# Fitting a minibinder to the strand edge and helices of an RNase H domain

The target is an RNase H type-1 domain-containing protein from unclassified candidate division Zixibacteria, possibly one domain of it: MECFFTSFIREKVSEDGKNALISFTIPDHGIVFRASFKGTVKEVEYAALLALLEFVELNPQLFKNKTLEIYSDSFTLVNQVNRRMYCSKDLEPFRNMALLMQKKIPYSLNLIPVTDNPAMQAIGIANA

The starting design is a 65-residue minibinder: MSKKIKITYKKEKLKSGSIKFKIDFEVDGFTFSFERIDVSLKDIKIQGKFVAKSFEKLIELFKKQ

A model of the two together, with the target as the first chain:
Amino acid sequence: MECFFTSFIREKVSEDGKNALISFTIPDHGIVFRASFKGTVKEVEYAALLALLEFVELNPQLFKNKTLEIYSDSFTLVNQVNRRMYCSKDLEPFRNMALLMQKKIPYSLNLIPVTDNPAMQAIGIANA
Amino acid sequence: MSKKIKITYKKEKLKSGSIKFKIDFEVDGFTFSFERIDVSLKDIKIQGKFVAKSFEKLIELFKKQ
């Protein structure tokens, strides 16, 4: 079952804790989720992933005995979660949570170009 | 008040003929929306409550950063 997530930074001027949008999509269920969020660029990316995983965990009737193919347009996040890249100490709690949830939710995490990410299209619709 | 949830529901017929329901939430200054297609209004209301509760927990996790 394919799942997609992304984040989008609305404002870049004078901020730590930038205003952002996060989204995930699950086309097989016609699910689109969007939320406003604040954090650093990397924290916001992890927030999108964890929102997706939390939703899956709380809705087992939709995902019973399914392996998820999760797609991200973040090179760094994908490689940090897959343990192919250094993860800074301030991001480790989020990366480690995603790995912990992987024990209960069988998923793979894969990279795609941002232009191919349906979750980015969902963000564009929210702004319209 | 520690949590204040504002929920609105919208229905839209898509070009494909499918029915899309959208739920918008506001909790503690955070806004989010959840959409589903080809589900009943009753079902999306139930799922929307679960989504709202789960997202409140997630927001608190990131606030403690």
């Amino acid at each position: 079952m394919e799942c997609f997530f992304t984040s989008f930074i609305r404002e870049k001027v004078s901020e730590d804790g930038k205003n952002a949008l996060i989204s995930f999509t699950i086309p097989d269920h016609g699910i689109v989720f969007r939320a406003s969020f604040k954090g650093t660029v990397k924290e916001v990316e992890y927030a999108a992933l964890l929102a997706l995983l939390e939703f899956v965990e709380l809705n087992p009737q939709l995902f019973k005995n399914k392996t998820l193919e999760i797609y991200s347009d973040s090179f760094t996040l994908v490689n940090q979660v897959n343990r192919r890249m250094y993860c800074s100490k301030d991001l480790e709690p989020f990366r480690n949570m995603a790995l912990l949830m992987q024990k209960k939710i069988p998923y793979s995490l894969n990279l795609i170009p941002v232009t191919d990410n349906p979750a980015m299209q969902a963000i564009g619709i929210a702004n319209a | 008040m520690s949590k204040k949830i504002k929920i609105t529901y919208k229905k839209e017929k898509l070009k494909s003929g499918s029915i899309k329901f959208k739920i918008d939430f506001e909790v503690d200054g955070f806004t989010f929306s959840f959409e589903r297609i080809d589900v009943s209004l009753k079902d999306i209301k139930i799922q929307g409550k679960f989504v709202a509760k789960s997202f409140e927990k997630l927001i608190e996790l990131f606030k403690k950063q």

The binder's third strand pairs with the target strand running through V32, R34 and S36. Alongside, the binder's helix covers a largely hydrophobic surface that includes target F33, F37, L50, F55 and F94. All structures and binding outcomes here come from computation, and none from experiment. Substitutions are always in the binder, and each design is compared with the current lead, initially the starting design.

## The helix end and the paired strand

What happens with L to F at position 61, where the leucine has no lasting contact with the target? The result is a better predicted binder, which becomes the current lead. F61 rests against target P93, F94 and M97, so its larger ring probably reaches a hydrophobic patch that leucine misses.

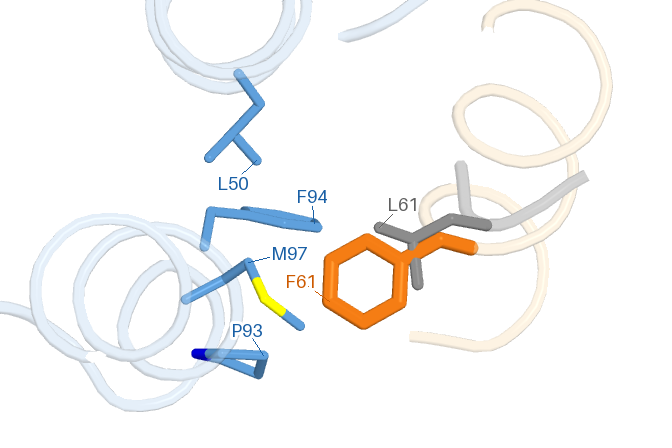
L to F at position 61 near target P93, F94 and M97, with the old side chain gray, the new one orange and target residues blue. Each close-up shows one of several predicted models, with close polar atoms joined by dashes; only those that persist from model to model count as bonds in the text.

Next, how do K to Q at position 22 and F to A at position 32 fare? The lysine sits near the like charge of target R34, and the phenylalanine lies against target F33 and A35. The predicted gain is large, and both are carried forward. Q22 only grazes R34, while A32 keeps both neighbors and binder F30 settles onto target S36 and K38. Less repulsion, less crowding or both may be responsible.

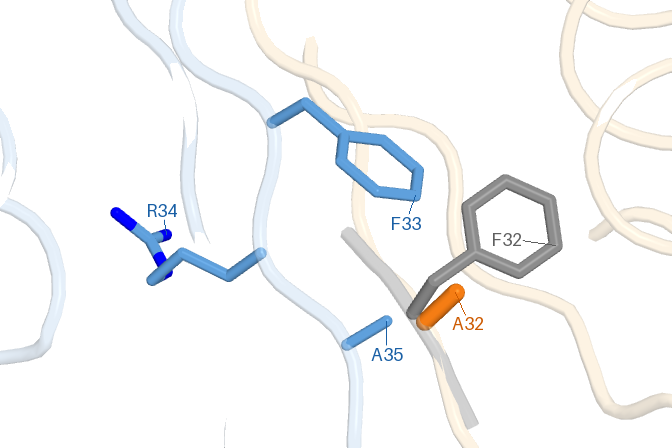
F to A at position 32, beside target F33, R34 and A35.

What about E to V at position 35 with I to L at position 37? These strand residues make backbone hydrogen bonds to target V32 and G30 respectively, and E35 forms a salt bridge with target R34. The pair is predicted to be harmless, but is not adopted. The bridge goes and the backbone bonds stay, suggesting that strand pairing matters more.

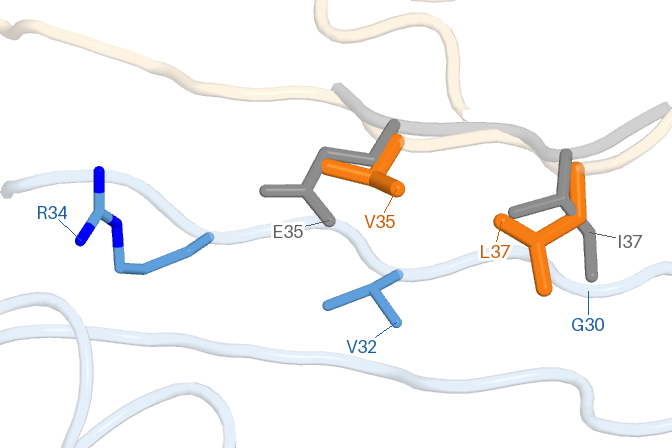
E to V at position 35 and I to L at position 37, with target G30, V32 and R34.

Can the lead take A to I at position 32, F to Y at position 61 and Q to N at position 65? A32 touches target F33 and A35, F61 touches target L50, F94 and M97, and Q65 touches target P93 and F94. This design is far inferior by the score. I32 and N65 keep their partners, while Y61 loses L50 and hydrogen-bonds to the P93 backbone. A hydroxyl may suit this greasy patch poorly, but no substitution is isolated.

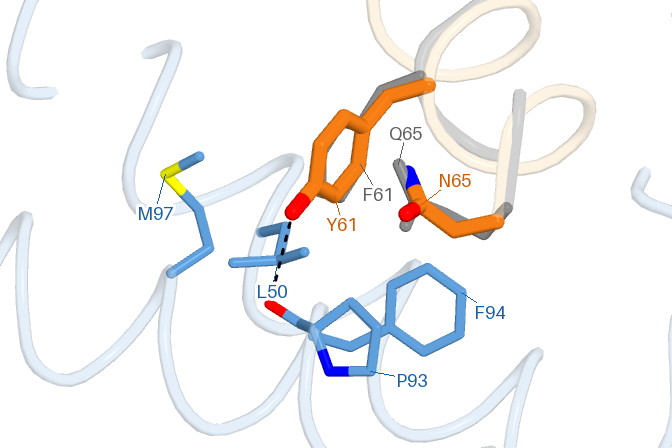
F to Y at position 61 and Q to N at position 65, near target L50, P93, F94 and M97.

## The middle of the helix and the neighboring strands

Binder L58 nestles among target F37, L50 and A51, so what follows from L to H at position 58? A large predicted loss. H58 retains those neighbors and hydrogen-bonds to the backbone of target A47, but that bond probably cannot repay the burial of a rigid, polar ring.

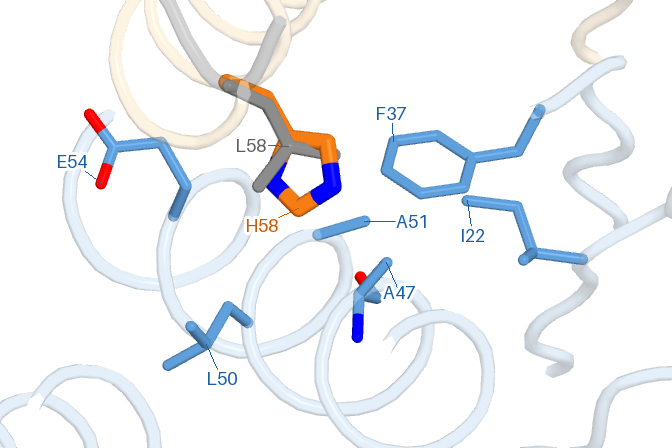
L to H at position 58, among target F37, A47, L50 and A51.

How does L to Y at position 58 do in the same pocket? It gives a much poorer predicted binder. Y58 reaches target I22 but loses L50, and binder F30 and I37 lose packing too, as though the ring shifts the whole fit.

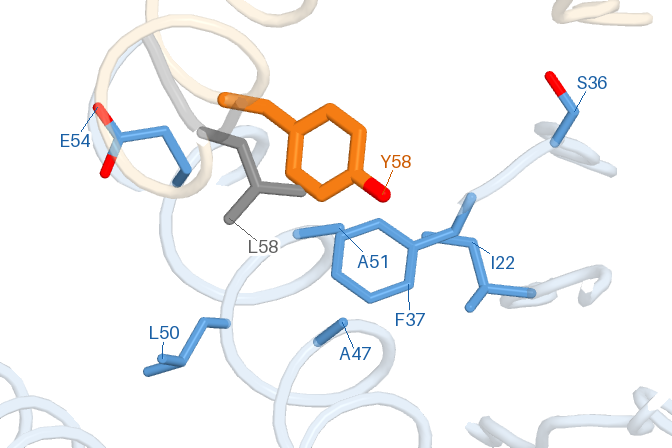
L to Y at position 58, among target I22, F37, L50 and A51.

What comes of E to K at position 35 with K to E at position 57? E35 bridges to target R34, and K57 leans on target E54. The reversal is predicted to be very harmful, and no reliable bound arrangement emerges. Each new charge would face a like charge, so repulsion at either site is plausible.

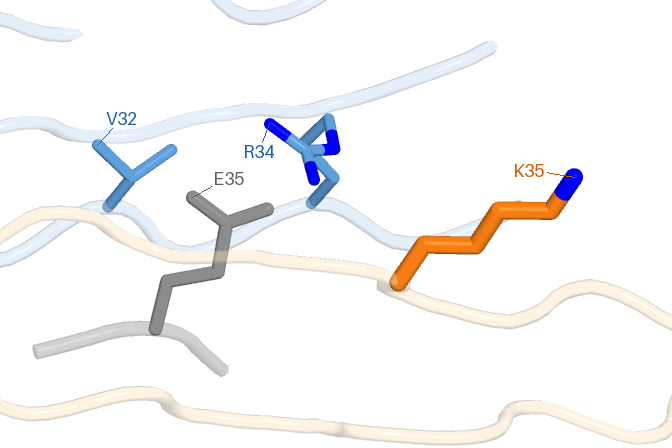
E to K at position 35, overlaid on the earlier design's pose beside target V32 and R34.

Where do F to M at position 25, A to L at position 32 and I to V at position 37 leave us? F25 skims target F33, A32 touches target F33 and A35, and I37 meets target G30. The design is about level by the score, so the lead stands. M25 has no steady partner, V37 touches G30 without the backbone bond, and L32 keeps alanine's neighbors. In this company, position 32 apparently need not be tiny.

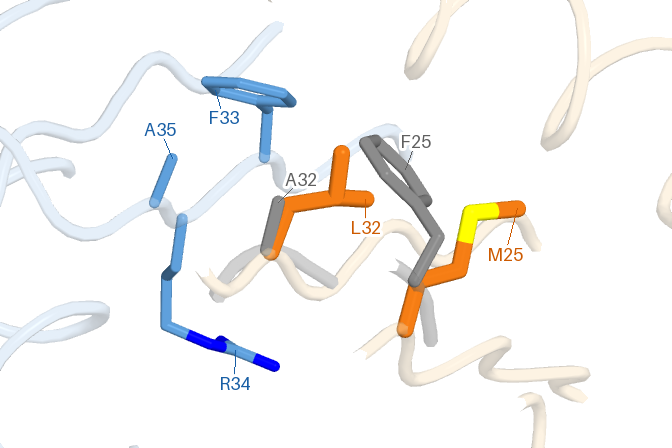
A to L at position 32 and F to M at position 25, with target F33, R34 and A35.

Now, what of F to S at position 30 with L to W at position 58? F30 covers target S36, F37 and K38, and L58 fills its pocket by target L50. Together they are predicted to be harmful. S30 hydrogen-bonds to the K38 backbone and W58 to target E54, but binder F55 loses target F33 and A35. The bulky ring may disturb nearby packing, though the serine's share is unknown.

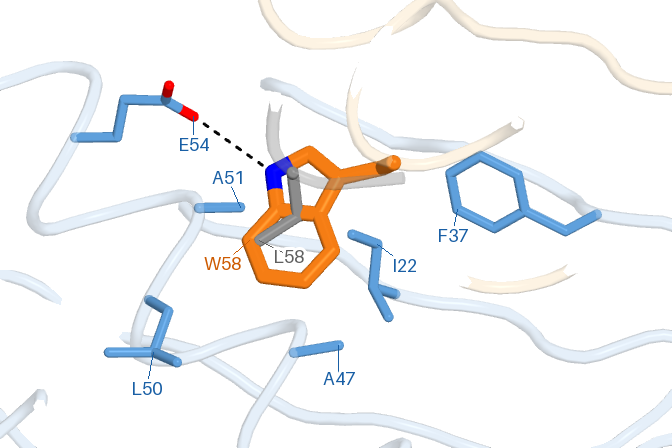
L to W at position 58, among target F37, L50, A51 and E54.

Does K to F at position 57 matter, given that the lysine lies against target E54? Predicted binding hardly moves, and the lead is unchanged. F57 also rests on E54, so a positive charge seems optional here.

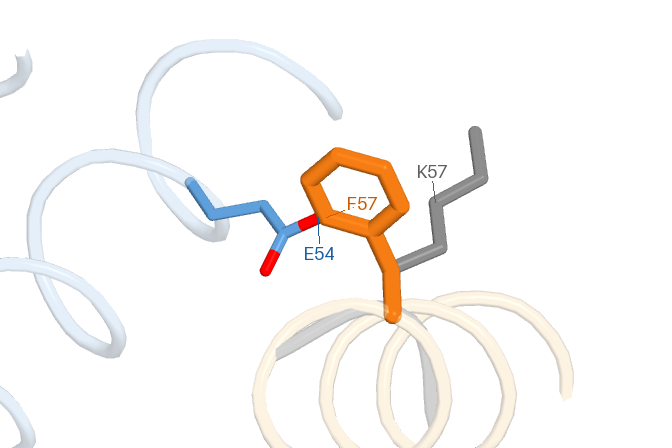
K to F at position 57, beside target E54.

And I to T at position 37, where isoleucine both contacts and hydrogen-bonds to target G30? This is predicted to be harmless, and is also left behind. T37 gives up the packing but keeps the backbone bond, suggesting that the side chain contributes little.

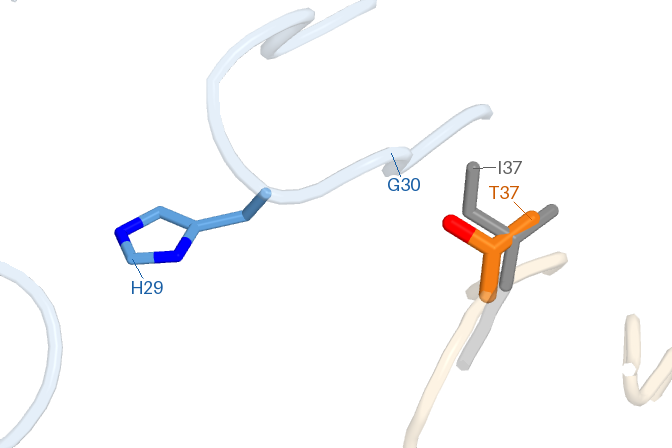
I to T at position 37, near target H29 and G30.

Back among target F37, L50 and A51, what does L to F at position 58 do? The design is far inferior by the score. F58 adds target I22 and A47, while binder F55 loses target F37. Since this ring is nonpolar, shape is the likelier problem.

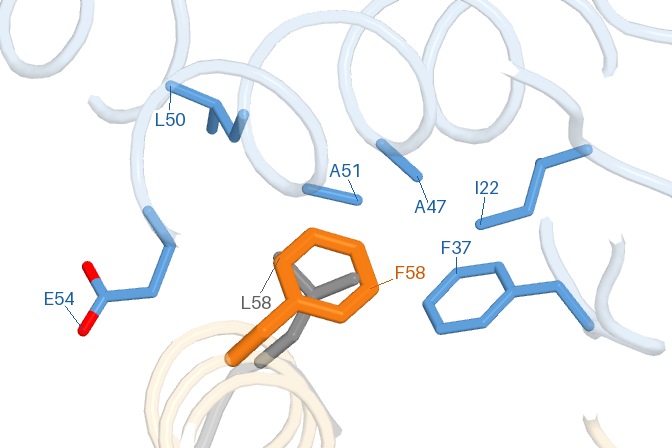
L to F at position 58, among target I22, F37, L50 and A51.

What if L to F at position 58 comes with F to L at position 50 and Q to Y at position 65? Besides L58 in its pocket, these replace a light touch on target L58 and N59 and contact with target P93 and F94, respectively. The predicted loss is large. L50 and Y65 in the binder keep the same partners, and F58 again reaches target I22. That ring alone could account for the result.

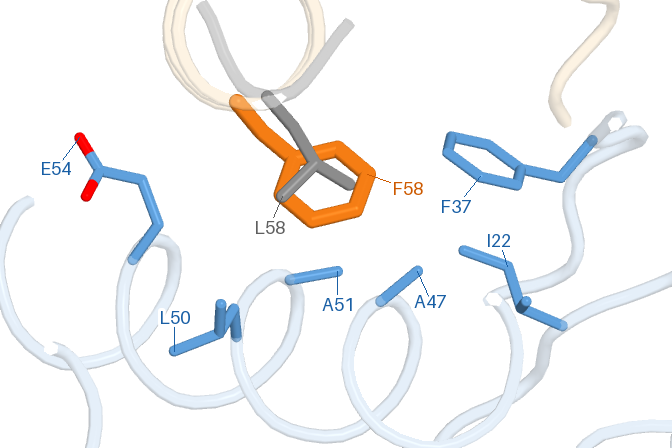
L to F at position 58 in the triple variant, among target I22, F37, L50 and A51.

## Along the strand and across the helix face

How do Q to Y at position 22 and E to I at position 35 perform? Q22 brushes target R34, while E35 bridges to it and pairs with target V32. They make a poorer predicted binder. Y22 finds no steady partner, and I35 packs against V32 and keeps the pairing, without the bridge. An earlier design loses that bridge harmlessly, so the cause is unclear.

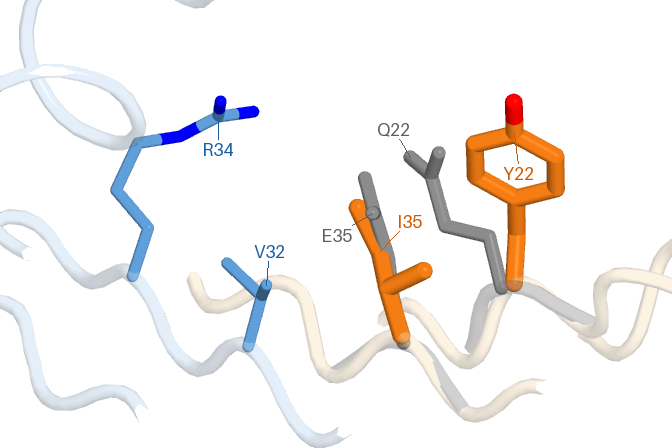
E to I at position 35 and Q to Y at position 22, with target V32 and R34.

What results from Q to E at position 22, F to P at position 34 and S to Y at position 54? Q22 is near target R34, F34 lies on target I31, F33 and F55, and S54 touches target E54. The set is predicted to be very harmful, with no dependable placement on the target. Proline removes an aromatic ring and tends to disrupt strands, though tyrosine could also crowd the helix.

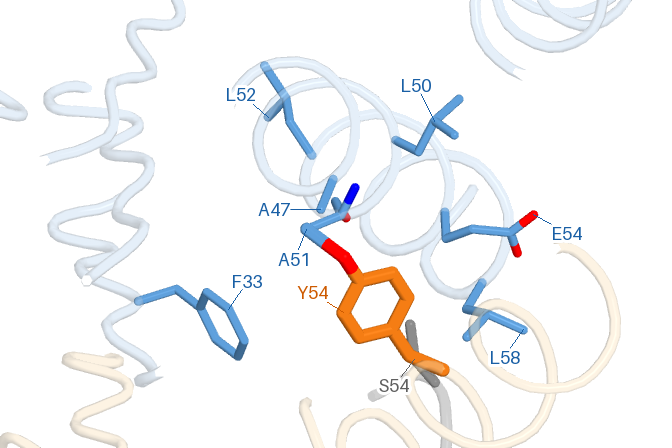
S to Y at position 54, near target L50, A51, E54 and L58.

Binder I59 scarcely reaches target F37, so how does I to M at position 59 fare? It brings a large predicted loss. M59 does pack against F37, and the contacts offer no explanation for the drop.

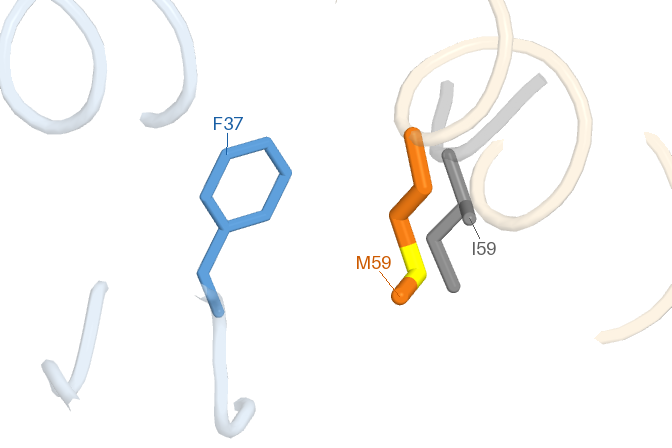
I to M at position 59, beside target F37.

What about F to H at both positions 25 and 62? F25 grazes target F33, while F62 sits among target F37, E43, Y46, A47, L50 and F94. This is a much poorer predicted binder. H25 has no steady contact, and H62 retains only F37 and F94. Losing a well-buried hydrophobic ring is the likelier cause, although the substitutions come together.

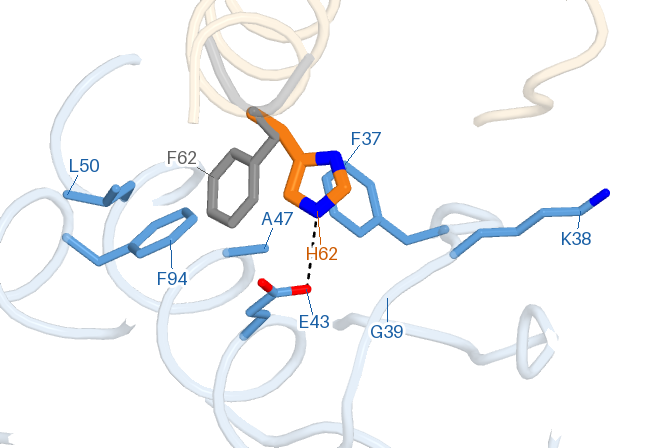
F to H at position 62, among target F37, E43, A47, L50 and F94.

How does the lead respond to F to K at position 50, K to I at position 53 and S to A at position 54? F50 just brushes target L58 and N59, K53 has no steady partner, and S54 touches target E54. The design is superior by the score and becomes the current lead. K50 hydrogen-bonds to the backbone of target L58, I53 packs against that leucine, and A54 stays on E54. The added contacts, or alanine's preference for helices, may contribute.

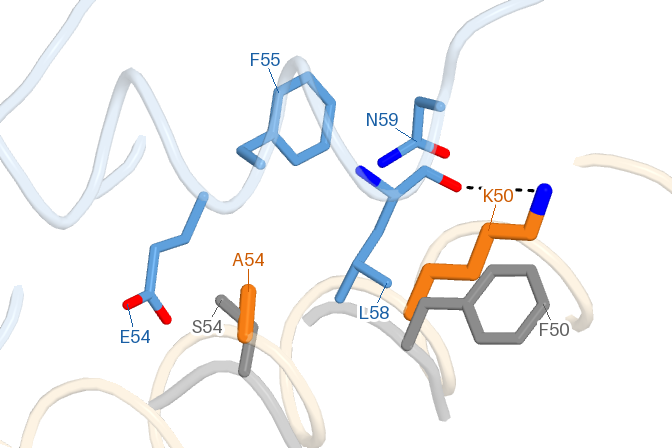
S to A at position 54 and F to K at position 50, with target E54, L58 and N59.

## What this target wants

That last design is the best overall and a far better predicted binder than the start. It carries the substitutions to Q22, A32, K50, I53, A54 and F61: MSKKIKITYKKEKLKSGSIKFQIDFEVDGFTASFERIDVSLKDIKIQGKKVAIAFEKLIEFFKKQ

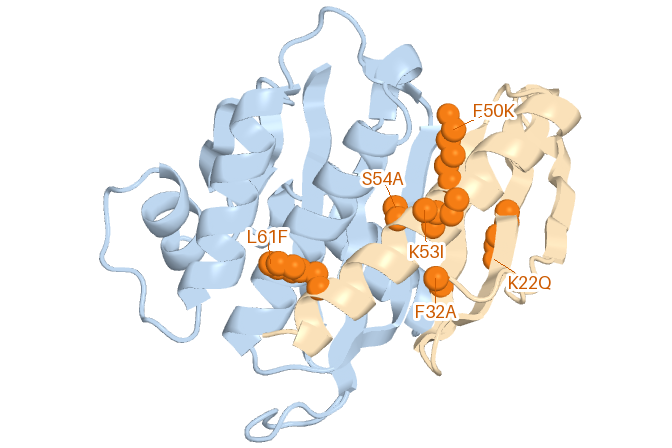
The final complex, with the target pale blue, the binder pale orange and side chains that differ from the start as orange spheres.

The predictions favor an intact binder strand whose positions 31, 33 and 35 pair with target S36, R34 and V32. Beside it, hydrophobic F34, V51 and F55 cover target F33 and its neighbors. Farther along the helix, they favor leucine at position 58 and phenylalanines at 61 and 62, against the surface around target L50 and F94.

Q22 with A32 is favored as a pair, and K50, I53 and A54 as a group. Position 37 accepts several side chains, and position 57 accepts lysine or phenylalanine.

The predictions argue against every ring tried at position 58 and against methionine at 59. On weaker evidence from combined substitutions, they also discourage polar rings at 61 and 62, proline in the paired strand, and like charges facing target R34 or E54.